Biochemist: The target is the tyrosine recombinase XerD from Clostridia: MELTEVKPIDIQNCLKSTLSYSNDRQRRSYFLLKRVFREAIVNGYCDKNPCDYVKPPKRIKKEAEYFSPDNLVHLFDDDSSVCRMFQLDLWTGLRRGELLALSWDNIDLDNRYLKVCQTLVHTSCGDRIVQTTKSRRDRLIPLHSNAIAILHQIRSQDVSDGFLFVSPITHTVISLRRYNRLYRMFYEQQKTKYPDLQYLTPHKLRHSYATYLIQCGADIETLRALLGHVDITTTQRYVHSNFNQMCKAVNNLKFE

The starting design is a 64-residue minibinder: QDEYDEQDREDEEEWREWEEYAEENGLPAFDYDAFVEFLKLTGRLTPVSELELQYWARIFRENQ

Predicted starting complex, target first:
């Protein structure tokens, strides 16, 4: 079949022959064909890309609401400063802007807590640090021993007394965009080691913190305080008792 | 909401465009040097952000 004779229906029929393949292979087939016709257009063999009139195979990944234990083990099987930033986000449950605005002045390693008093927000003029003291939304977060270990590792490699996570070029806080790009690159690095690694957005680190705290028996008011929710109804999205959790609660019942 | 804003939507679209570009060119999605070149070609880098991404690309290469 000549390239100029290829029609959108021919592309669709080709893709139908791949339906028994994984979604990833189906998508690669579509984009390979699209690349072939882009080159053919550039080199003057045809005028239009028939793939432009065919929708690519839809990505069929059902996004989980939180990381599984195995996914966390594989994702964090790394010893880089980039990995430690995401590990700390998991172990503290901080909003991304709160994590990026975290300063050593707000961390007490001896008494094992941190104070959330500022956040990085994106504005039309760029990222800005906003103080939460004006809104009276400061909170204290107790630190798990794993978070303490991560913070010691960060301090041992960084002599700065200011923000924890800074650009190596500007020495200012890492931007929200940089955080997102670093996460995607870090995930792809880990996926080369663990091909079955499930992709979850970095927002799910905080969701996982909340979900596992509930599973470990934290009450909803404690979770609200840790997450910095003004209204308890926001926190209720994490409260989904399953039968195993009901069993655990009943089996722990004591009259002492 | 507190975890998802307009910048996140832009960054997700940027990553999706990169993935399509990489697939069309037979590149692995983890080719961070190629990702940096993609950002340059599409006008998404400032001189400062280019230096930062090159630094991080080196760190990722050396960490493997």
């Amino acid at each position: 079949m000549e390239l100029t004779e290829v029609k959108p229906i021919d592309i669709q029929n080709c893709l139908k022959s791949t339906l028994s393949y994984s979604n990833d292979r189906q998508r690669r087939s579509y984009f390979l064909l699209k690349r072939v016709f882009r080159e053919a257009i550039v080199n003057g063999y045809c005028d239009k890309n028939p793939c432009d009139y065919v929708k690519p195979p839809k990505r069929i990944k059902k996004e989980a609401e939180y990381f599984s234990p195995d996914n966390l083990v594989h994702l964090f099987d790394d010893d880089s400063s980039v990995c430690r930033m995401f590990q700390l986000d998991l172990w503290t449950g901080l909003r991304r802007g709160e994590l990026l605005a975290l300063s050593w002045d707000n961390i007490d390693l001896d008494n094992r807590y941190l104070k959330v008093c500022q956040t990085l927000v994106h504005t039309s003029c760029g990222d800005r640090i906003v103080q939460t003291t004006k809104s009276r939304r400061d909170r204290l977060i107790p630190l798990h021993s794993n978070a303490i270990a991560i913070l010691h590792q960060i301090r041992s490699q960084d002599v700065s007394d200011g923000f924890l996570f800074v650009s190596p070029i500007t020495h200012t806080v890492i931007s929200l965009r940089r955080y997102n790009r670093l996460y995607r690159m870090f995930y792809e690095q880990q996926k080369t080691k663990y091909p079955d690694l499930q992709y979850l957005t970095p927002h799910k680190l905080r969701h996982s913190y909340a979900t596992y705290l509930i599973q470990c028996g934290a009450d909803i008011e404690t979770l609200r305080a840790l997450l910095g929710h003004v209204d308890i109804t926001t926190t209720q999205r994490y409260v989904h008792s399953n039968f195993n959790q009901m069993c655990k609660a009943v089996n722990n019942l004591k009259f002492e | 909401q507190d975890e998802y804003d307009e910048q996140d939507r832009e960054d997700e679209e940027e990553w999706r465009e990169w993935e399509e570009y990489a697939e069309e060119n037979g590149l692995p999605a983890f080719d961070y040097d190629a990702f940096v070149e993609f950002l340059k070609l599409t006008g998404r880098l400032t001189p400062v952000s280019e230096l930062e991404l090159q630094y991080w690309a080196r760190i990722f290469r050396e960490n493997q």

How does it sit?

Structural biologist: All the structures and changes in binding here are computed, not measured. The binder has three helices. Its acidic first helix runs past target Arg96, Arg177 and Arg181 and reaches target Phe31 and Arg35. The second rests on target Arg181 and Met185. The third meets the target's Ser167 to Ile169 loop and a nonpolar patch around target Val82, Leu182 and Phe186.

Biochemist: Does Glu52Ala disrupt the binder's association with the target?

Structural biologist: Yes, predicted association is weaker. In the third helix, binder Glu52 forms a salt bridge with target Arg178, hydrogen-bonds to target Ser167 and lies against target Ile169. The alanine variant cannot be placed reliably, plausibly because a methyl group supplies neither polar interaction. The starting design remains the parent, the best so far and the basis for the next swap.

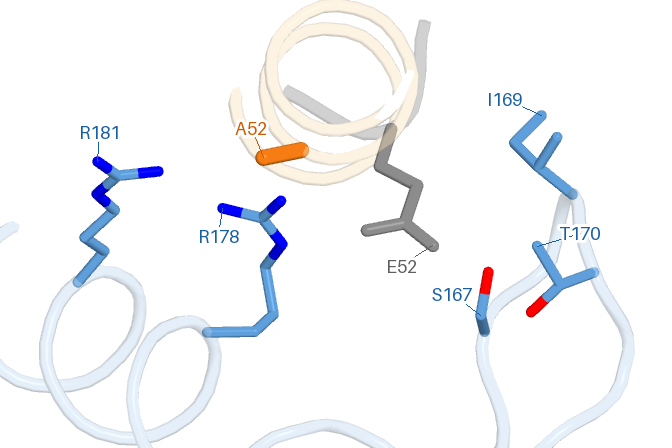
Glu52Ala laid onto the parent's pose, with the old side chain gray, the new one orange, and target residues including Ser167, Ile169 and Arg178 blue. Each close-up shows one of several predicted models, with close polar atoms joined by dashes; only those that persist from model to model count as bonds in the text.

Biochemist: Rate Asn25Val as positive, negative, or null for affinity.

Structural biologist: Negative, by prediction, so the parent stays. Binder Asn25, at the end of the first helix, has a backbone hydrogen bond to target Arg35. With valine, no dependable arrangement emerges. Valine has the same backbone atoms, but its branching may disfavor the local shape that bond needs.

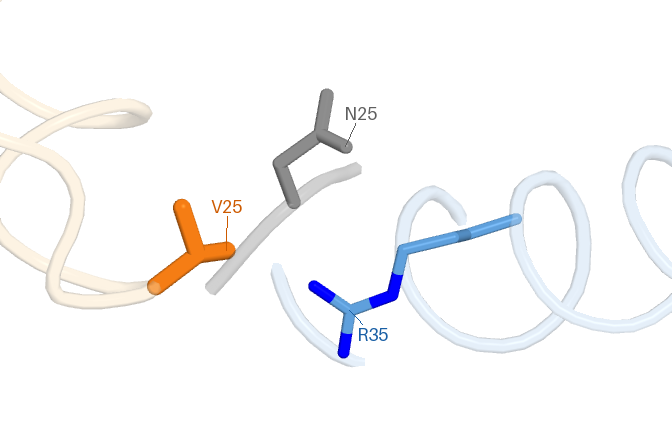
Asn25Val laid onto the parent's pose, beside target Arg35.

Biochemist: Does binding get worse or better with Phe30Ser?

Structural biologist: Much better, as modelled, and this variant becomes the parent. Binder Phe30, in the loop after the first helix, leans on target Gln189 and Thr192, whereas serine only grazes target Glu188 and Thr192. Elsewhere, binder Glu20 gains a salt bridge to target Arg27 and binder Leu53 meets target Arg181, while binder Glu3 stops resting on target His203. Removing the bulky ring may let the rest of the binder settle better.

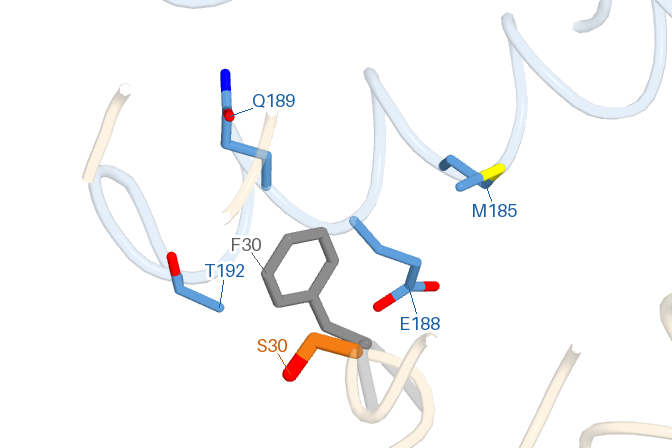
Phe30Ser with target Met185, Glu188, Gln189 and Thr192.

Biochemist: Does Ala57Leu disrupt association?

Structural biologist: Yes, severely, in the prediction, and it is dropped. Binder Ala57, in the third helix, just brushes target Met185. With leucine the complex is uncertain, which suggests too little room for a larger side chain.

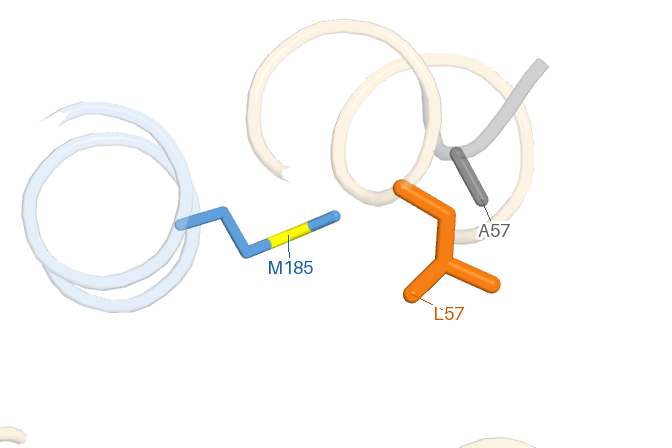
Ala57Leu laid onto the parent's pose, beside target Met185.

Biochemist: Is Leu39Asn positive, negative, or null for affinity?

Structural biologist: Strongly negative, as computed, so leucine stays. Binder Leu39, in the second helix, lies against target Arg181, and the variant has no trustworthy placement. Arginine has a hydrocarbon stem beneath its charged tip, which leucine probably covers better than polar asparagine can.

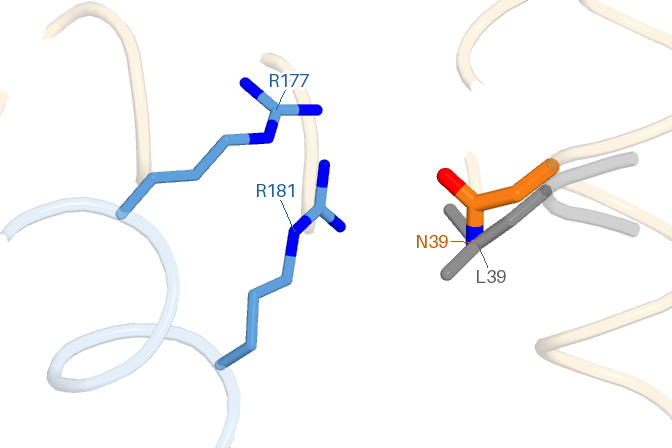
Leu39Asn with target Arg177 and Arg181.

Biochemist: Is binding worse or better with Asp31Asn?

Structural biologist: Better, the prediction says, and the swap joins Ser30 in the parent. Neither residue at this binder loop position touches the target steadily. Binder Tyr32 gains contact with target Glu188, and binder Glu20 loses its bridge to target Arg27. The contacts don't clearly explain the gain, though shedding a charge may ease repulsion in so acidic a binder.

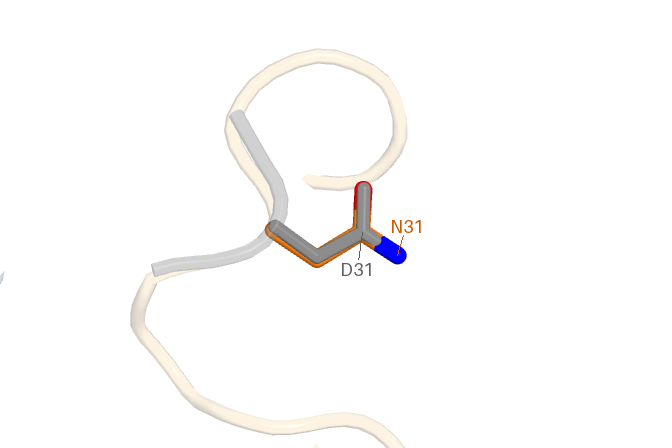
Asp31Asn, with no target residue near enough to draw.

Biochemist: Does Gln7Glu disrupt association?

Structural biologist: Yes, predicted association is much weaker, so glutamine stays. Binder Gln7, in the first helix, rests on target His122, while glutamate instead forms a salt bridge with target Arg96. Binder Asp8 trades its hydrogen bond to target Asn180 for one to target His203. Binder Tyr4 and Phe35 gain contact with target Arg96 and Arg181 respectively, and binder Tyr32 leaves target Glu188. The new bridge may pull the helix out of a better position.

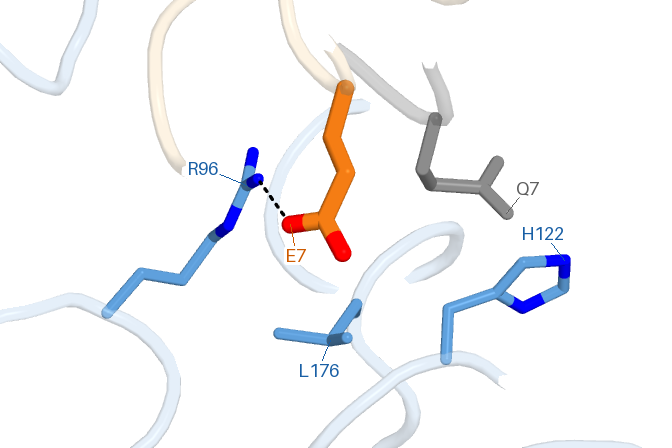
Gln7Glu with target Arg96, His122 and Leu176, the parent laid onto the new pose.

Biochemist: Rate Leu53Glu for affinity: positive, negative, or null.

Structural biologist: Positive, as modelled, and it is carried into the parent. Binder Leu53, in the third helix, lies against target Arg181, but glutamate forms salt bridges with target Arg178 and Arg181. Binder Tyr32 gains a hydrogen bond to target Arg178, binder Trp56 meets that same arginine, and binder Phe35 meets target Arg181. Binder Glu20 leaves target Phe31, and binder Tyr32 loses contact with target Glu188 and its hydrogen bond to the backbone of target Met185. Matching the arginines' charge seems to outweigh those losses.

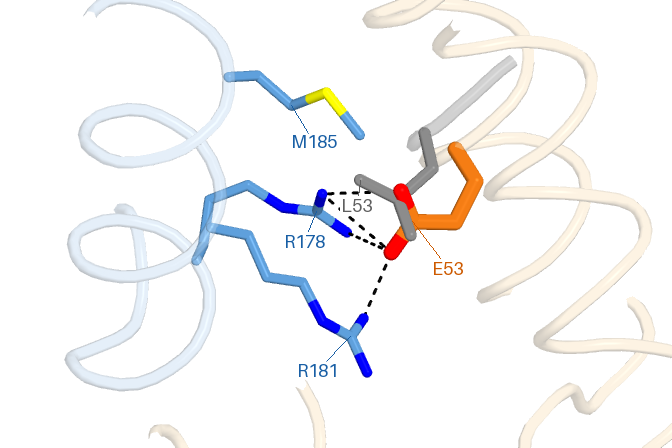
Leu53Glu with target Arg178, Arg181 and Met185.

Biochemist: Does Gln7Ser disrupt association?

Structural biologist: No, predicted association is about the same, and the parent stands. In this parent, Gln7 both touches and hydrogen-bonds to target His122, and serine keeps only the touch. The bond looks dispensable. Given the glutamate result, staying neutral and beside that histidine may matter more.

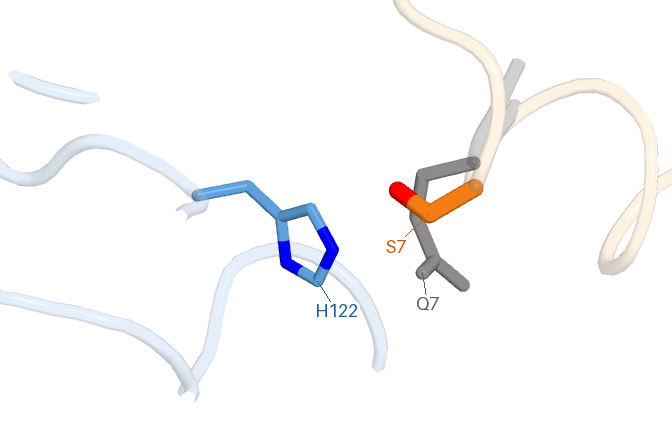
Gln7Ser with target His122, the parent laid onto the new pose.

Biochemist: Is Asp2Ser positive, negative, or null for affinity?

Structural biologist: Most likely null, by prediction, so it is not kept. Asp2, near the binder's amino terminus, only skims target Arg96, and serine makes no lasting contact. Binder Phe60 also loses contact with target Gln189, at no evident cost.

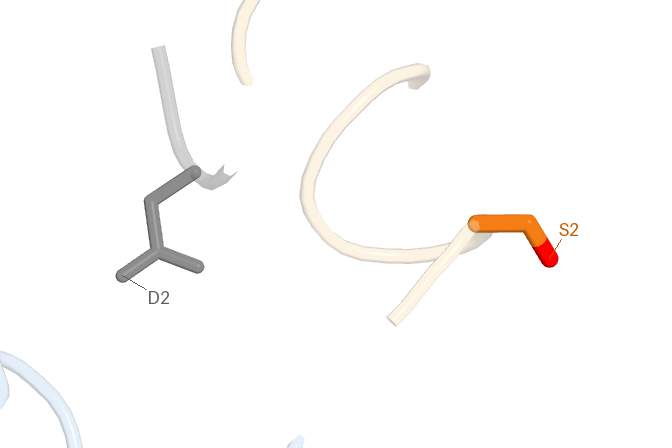
Asp2Ser, the parent laid onto the new pose, with no target residue near enough to draw.

Biochemist: Does binding get worse or better with Gln64Gly?

Structural biologist: Neither, as computed, and the parent is unchanged. The binder's last residue has no stable hold on the target in either form. Neighboring binder Asn63 loses its hydrogen bond to target Asp78, which apparently contributes little.

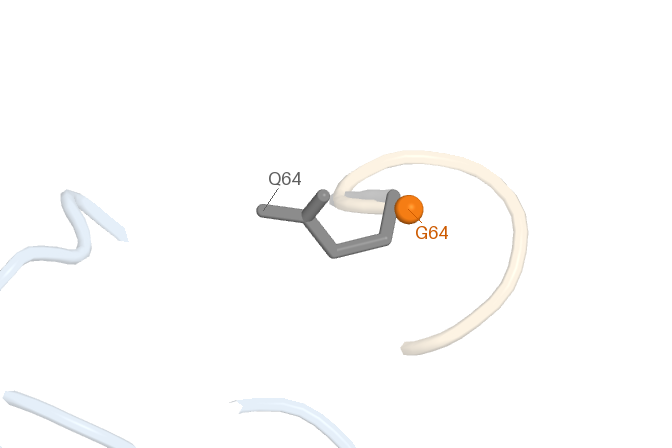
Gln64Gly, the parent laid onto the new pose, with no target residue near enough to draw.

Biochemist: Does Phe60Val disrupt association?

Structural biologist: Yes, the predicted loss is large, so phenylalanine stays. From the third helix, binder Phe60 nestles among target Val82, Leu182, Met185, Phe186 and Gln189. The variant finds no convincing fit. Valine is nonpolar too, but probably too short to span this patch, and it suits a helix less well.

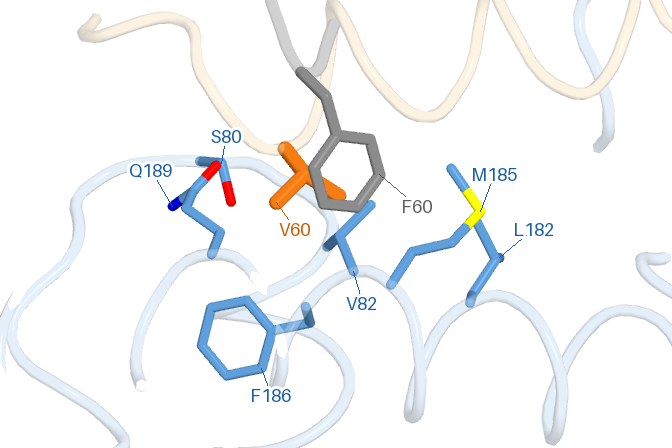
Phe60Val with target Val82, Leu182, Met185, Phe186 and Gln189.

Biochemist: Rate Phe35Tyr as positive, negative, or null.

Structural biologist: Null for predicted affinity, and the parent stands. Binder Phe35, in the second helix, sits against target Arg181 and Met185. Tyrosine does likewise and adds a hydrogen bond to that arginine. Binder Glu20 and Tyr55 gain contact with target Phe31 and Ile169 respectively, while binder Asp11 loses its packing against target Arg177. The shared ring seems to matter more than the hydroxyl.

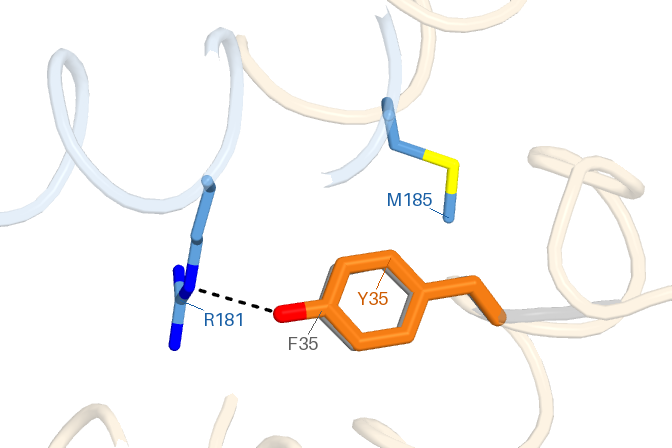
Phe35Tyr with target Arg181 and Met185, the parent laid onto the new pose.

Biochemist: Is binding worse or better with Asn31Val?

Structural biologist: Much worse, in the prediction, so asparagine stays. Binder Asn31 now lightly touches target Met185, and the variant's placement is unresolved. So faint a contact hardly explains the drop. Asparagine and aspartate both adopt loop shapes that valine resists, so this loop may want that freedom, preferably without the charge.

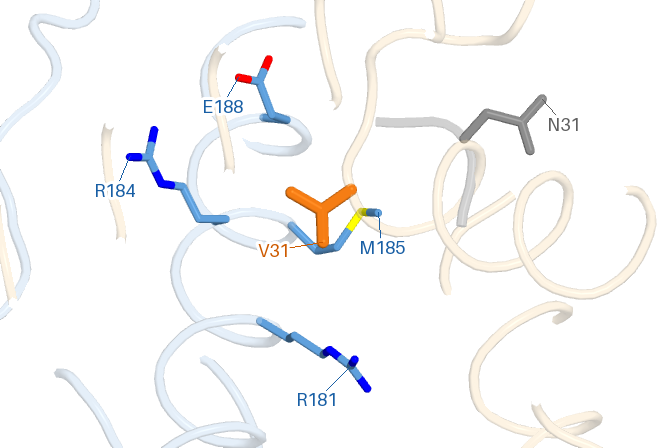
Asn31Val laid onto the parent's pose, near target Arg181, Arg184, Met185 and Glu188.

Biochemist: Does Trp15Tyr disrupt association?

Structural biologist: No, modelled association is essentially unaffected, and the parent keeps tryptophan. Binder Trp15, in the first helix, covers target Arg184 and Met185. Tyrosine keeps the arginine contact, leaves the methionine and hydrogen-bonds to target Glu188, while binder Asp11 loses its packing against target Arg177. It looks like an even trade.

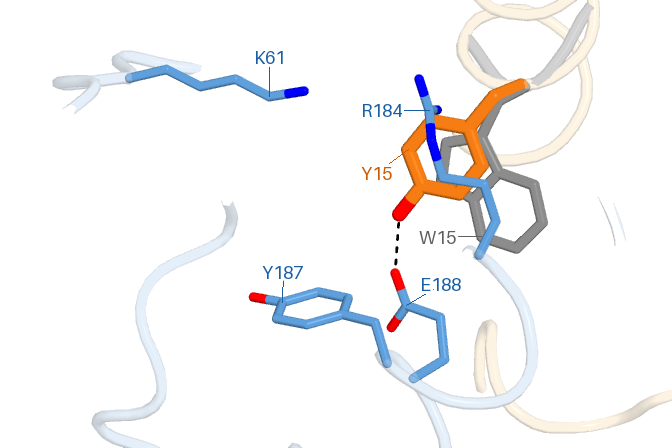
Trp15Tyr with target Lys61, Arg184, Tyr187 and Glu188, the parent laid onto the new pose.

Biochemist: Is Glu53Asp positive, negative, or null for affinity?

Structural biologist: Null, as computed, so glutamate stays. Binder Asp53 still bridges target Arg178 and Arg181, though binder Phe60 loses contact with target Leu182. Charge appears to count for more than length here.

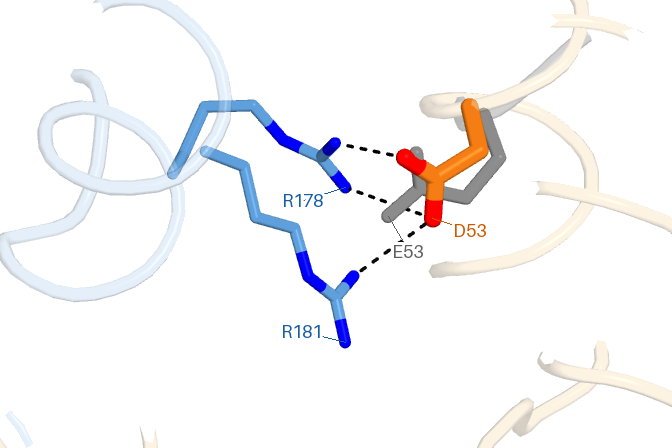
Glu53Asp with target Arg178 and Arg181.

Biochemist: Does binding get worse or better with Glu53Arg?

Structural biologist: Far worse, by prediction, and it is dropped. Binder Glu53 pairs with target Arg178 and Arg181, whereas arginine yields no reliable complex. Repulsion is the likely reason, and it fits the order at this position: acids do best, neutral leucine less well, and a positive charge poorly.

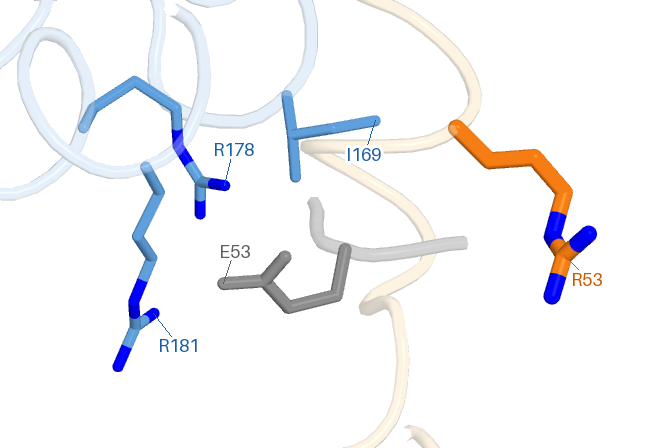
Glu53Arg laid onto the parent's pose, near target Ile169, Arg178 and Arg181.

Biochemist: Does Glu14Arg disrupt association?

Structural biologist: Yes, predicted association falls sharply, and the parent stands. Binder Glu14, in the first helix, forms a salt bridge with target Arg181. The variant has no well-defined position on the target, presumably because the swap turns attraction into repulsion.

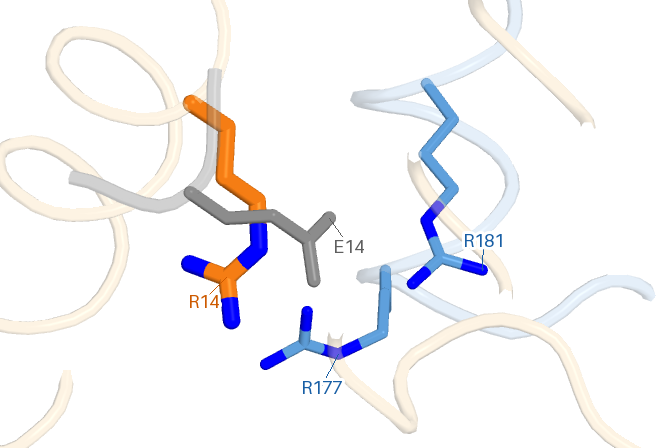
Glu14Arg laid onto the parent's pose, near target Arg177 and Arg181.

Biochemist: Which design is best overall?

Structural biologist: The one carrying Phe30Ser, Asp31Asn and Leu53Glu. Its predicted binding is far better than the starting design's, and its interface is confidently modelled. Its sequence is: QDEYDEQDREDEEEWREWEEYAEENGLPASNYDAFVEFLKLTGRLTPVSELEEQYWARIFRENQ

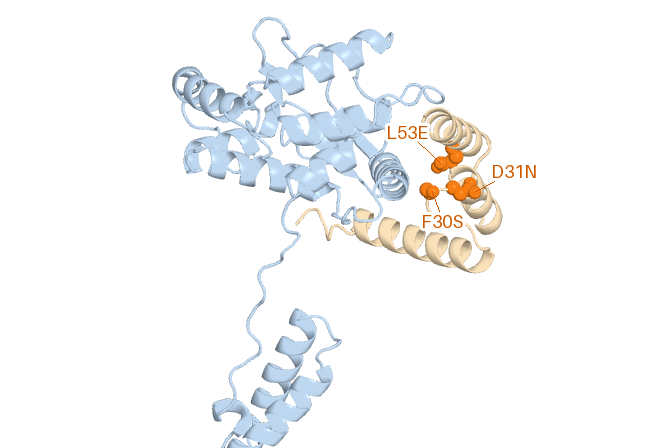
The whole final complex, target pale blue and binder pale orange, with the side chains changed by Phe30Ser, Asp31Asn and Leu53Glu as orange spheres.

Biochemist: What does this target want from a binder?

Structural biologist: The predictions favor acidic side chains at binder positions 14, 52 and 53, facing target Arg178 and Arg181, with either acid serving at 53. They also favor nonpolar cover: a large ring at binder position 60 for the patch around target Val82 and Phe186, and leucine at binder position 39 against target Arg181. Binder positions 15 and 35 each accept either aromatic tried. Binder Asp8, Asp11, Tyr32 and Trp56 also sit in the modelled interface, but no swap tests them.

Elsewhere on the binder, the predictions prefer serine over phenylalanine at 30, asparagine at 25 and 31, a small residue at 57 and a neutral polar one at 7, while the swaps near the chain ends make little difference. They disfavor positive charge at 14 or 53, glutamate at 7, bulk at 57, valine at 25, 31 or 60, and giving up the acid at 52 or the nonpolar side chain at 39.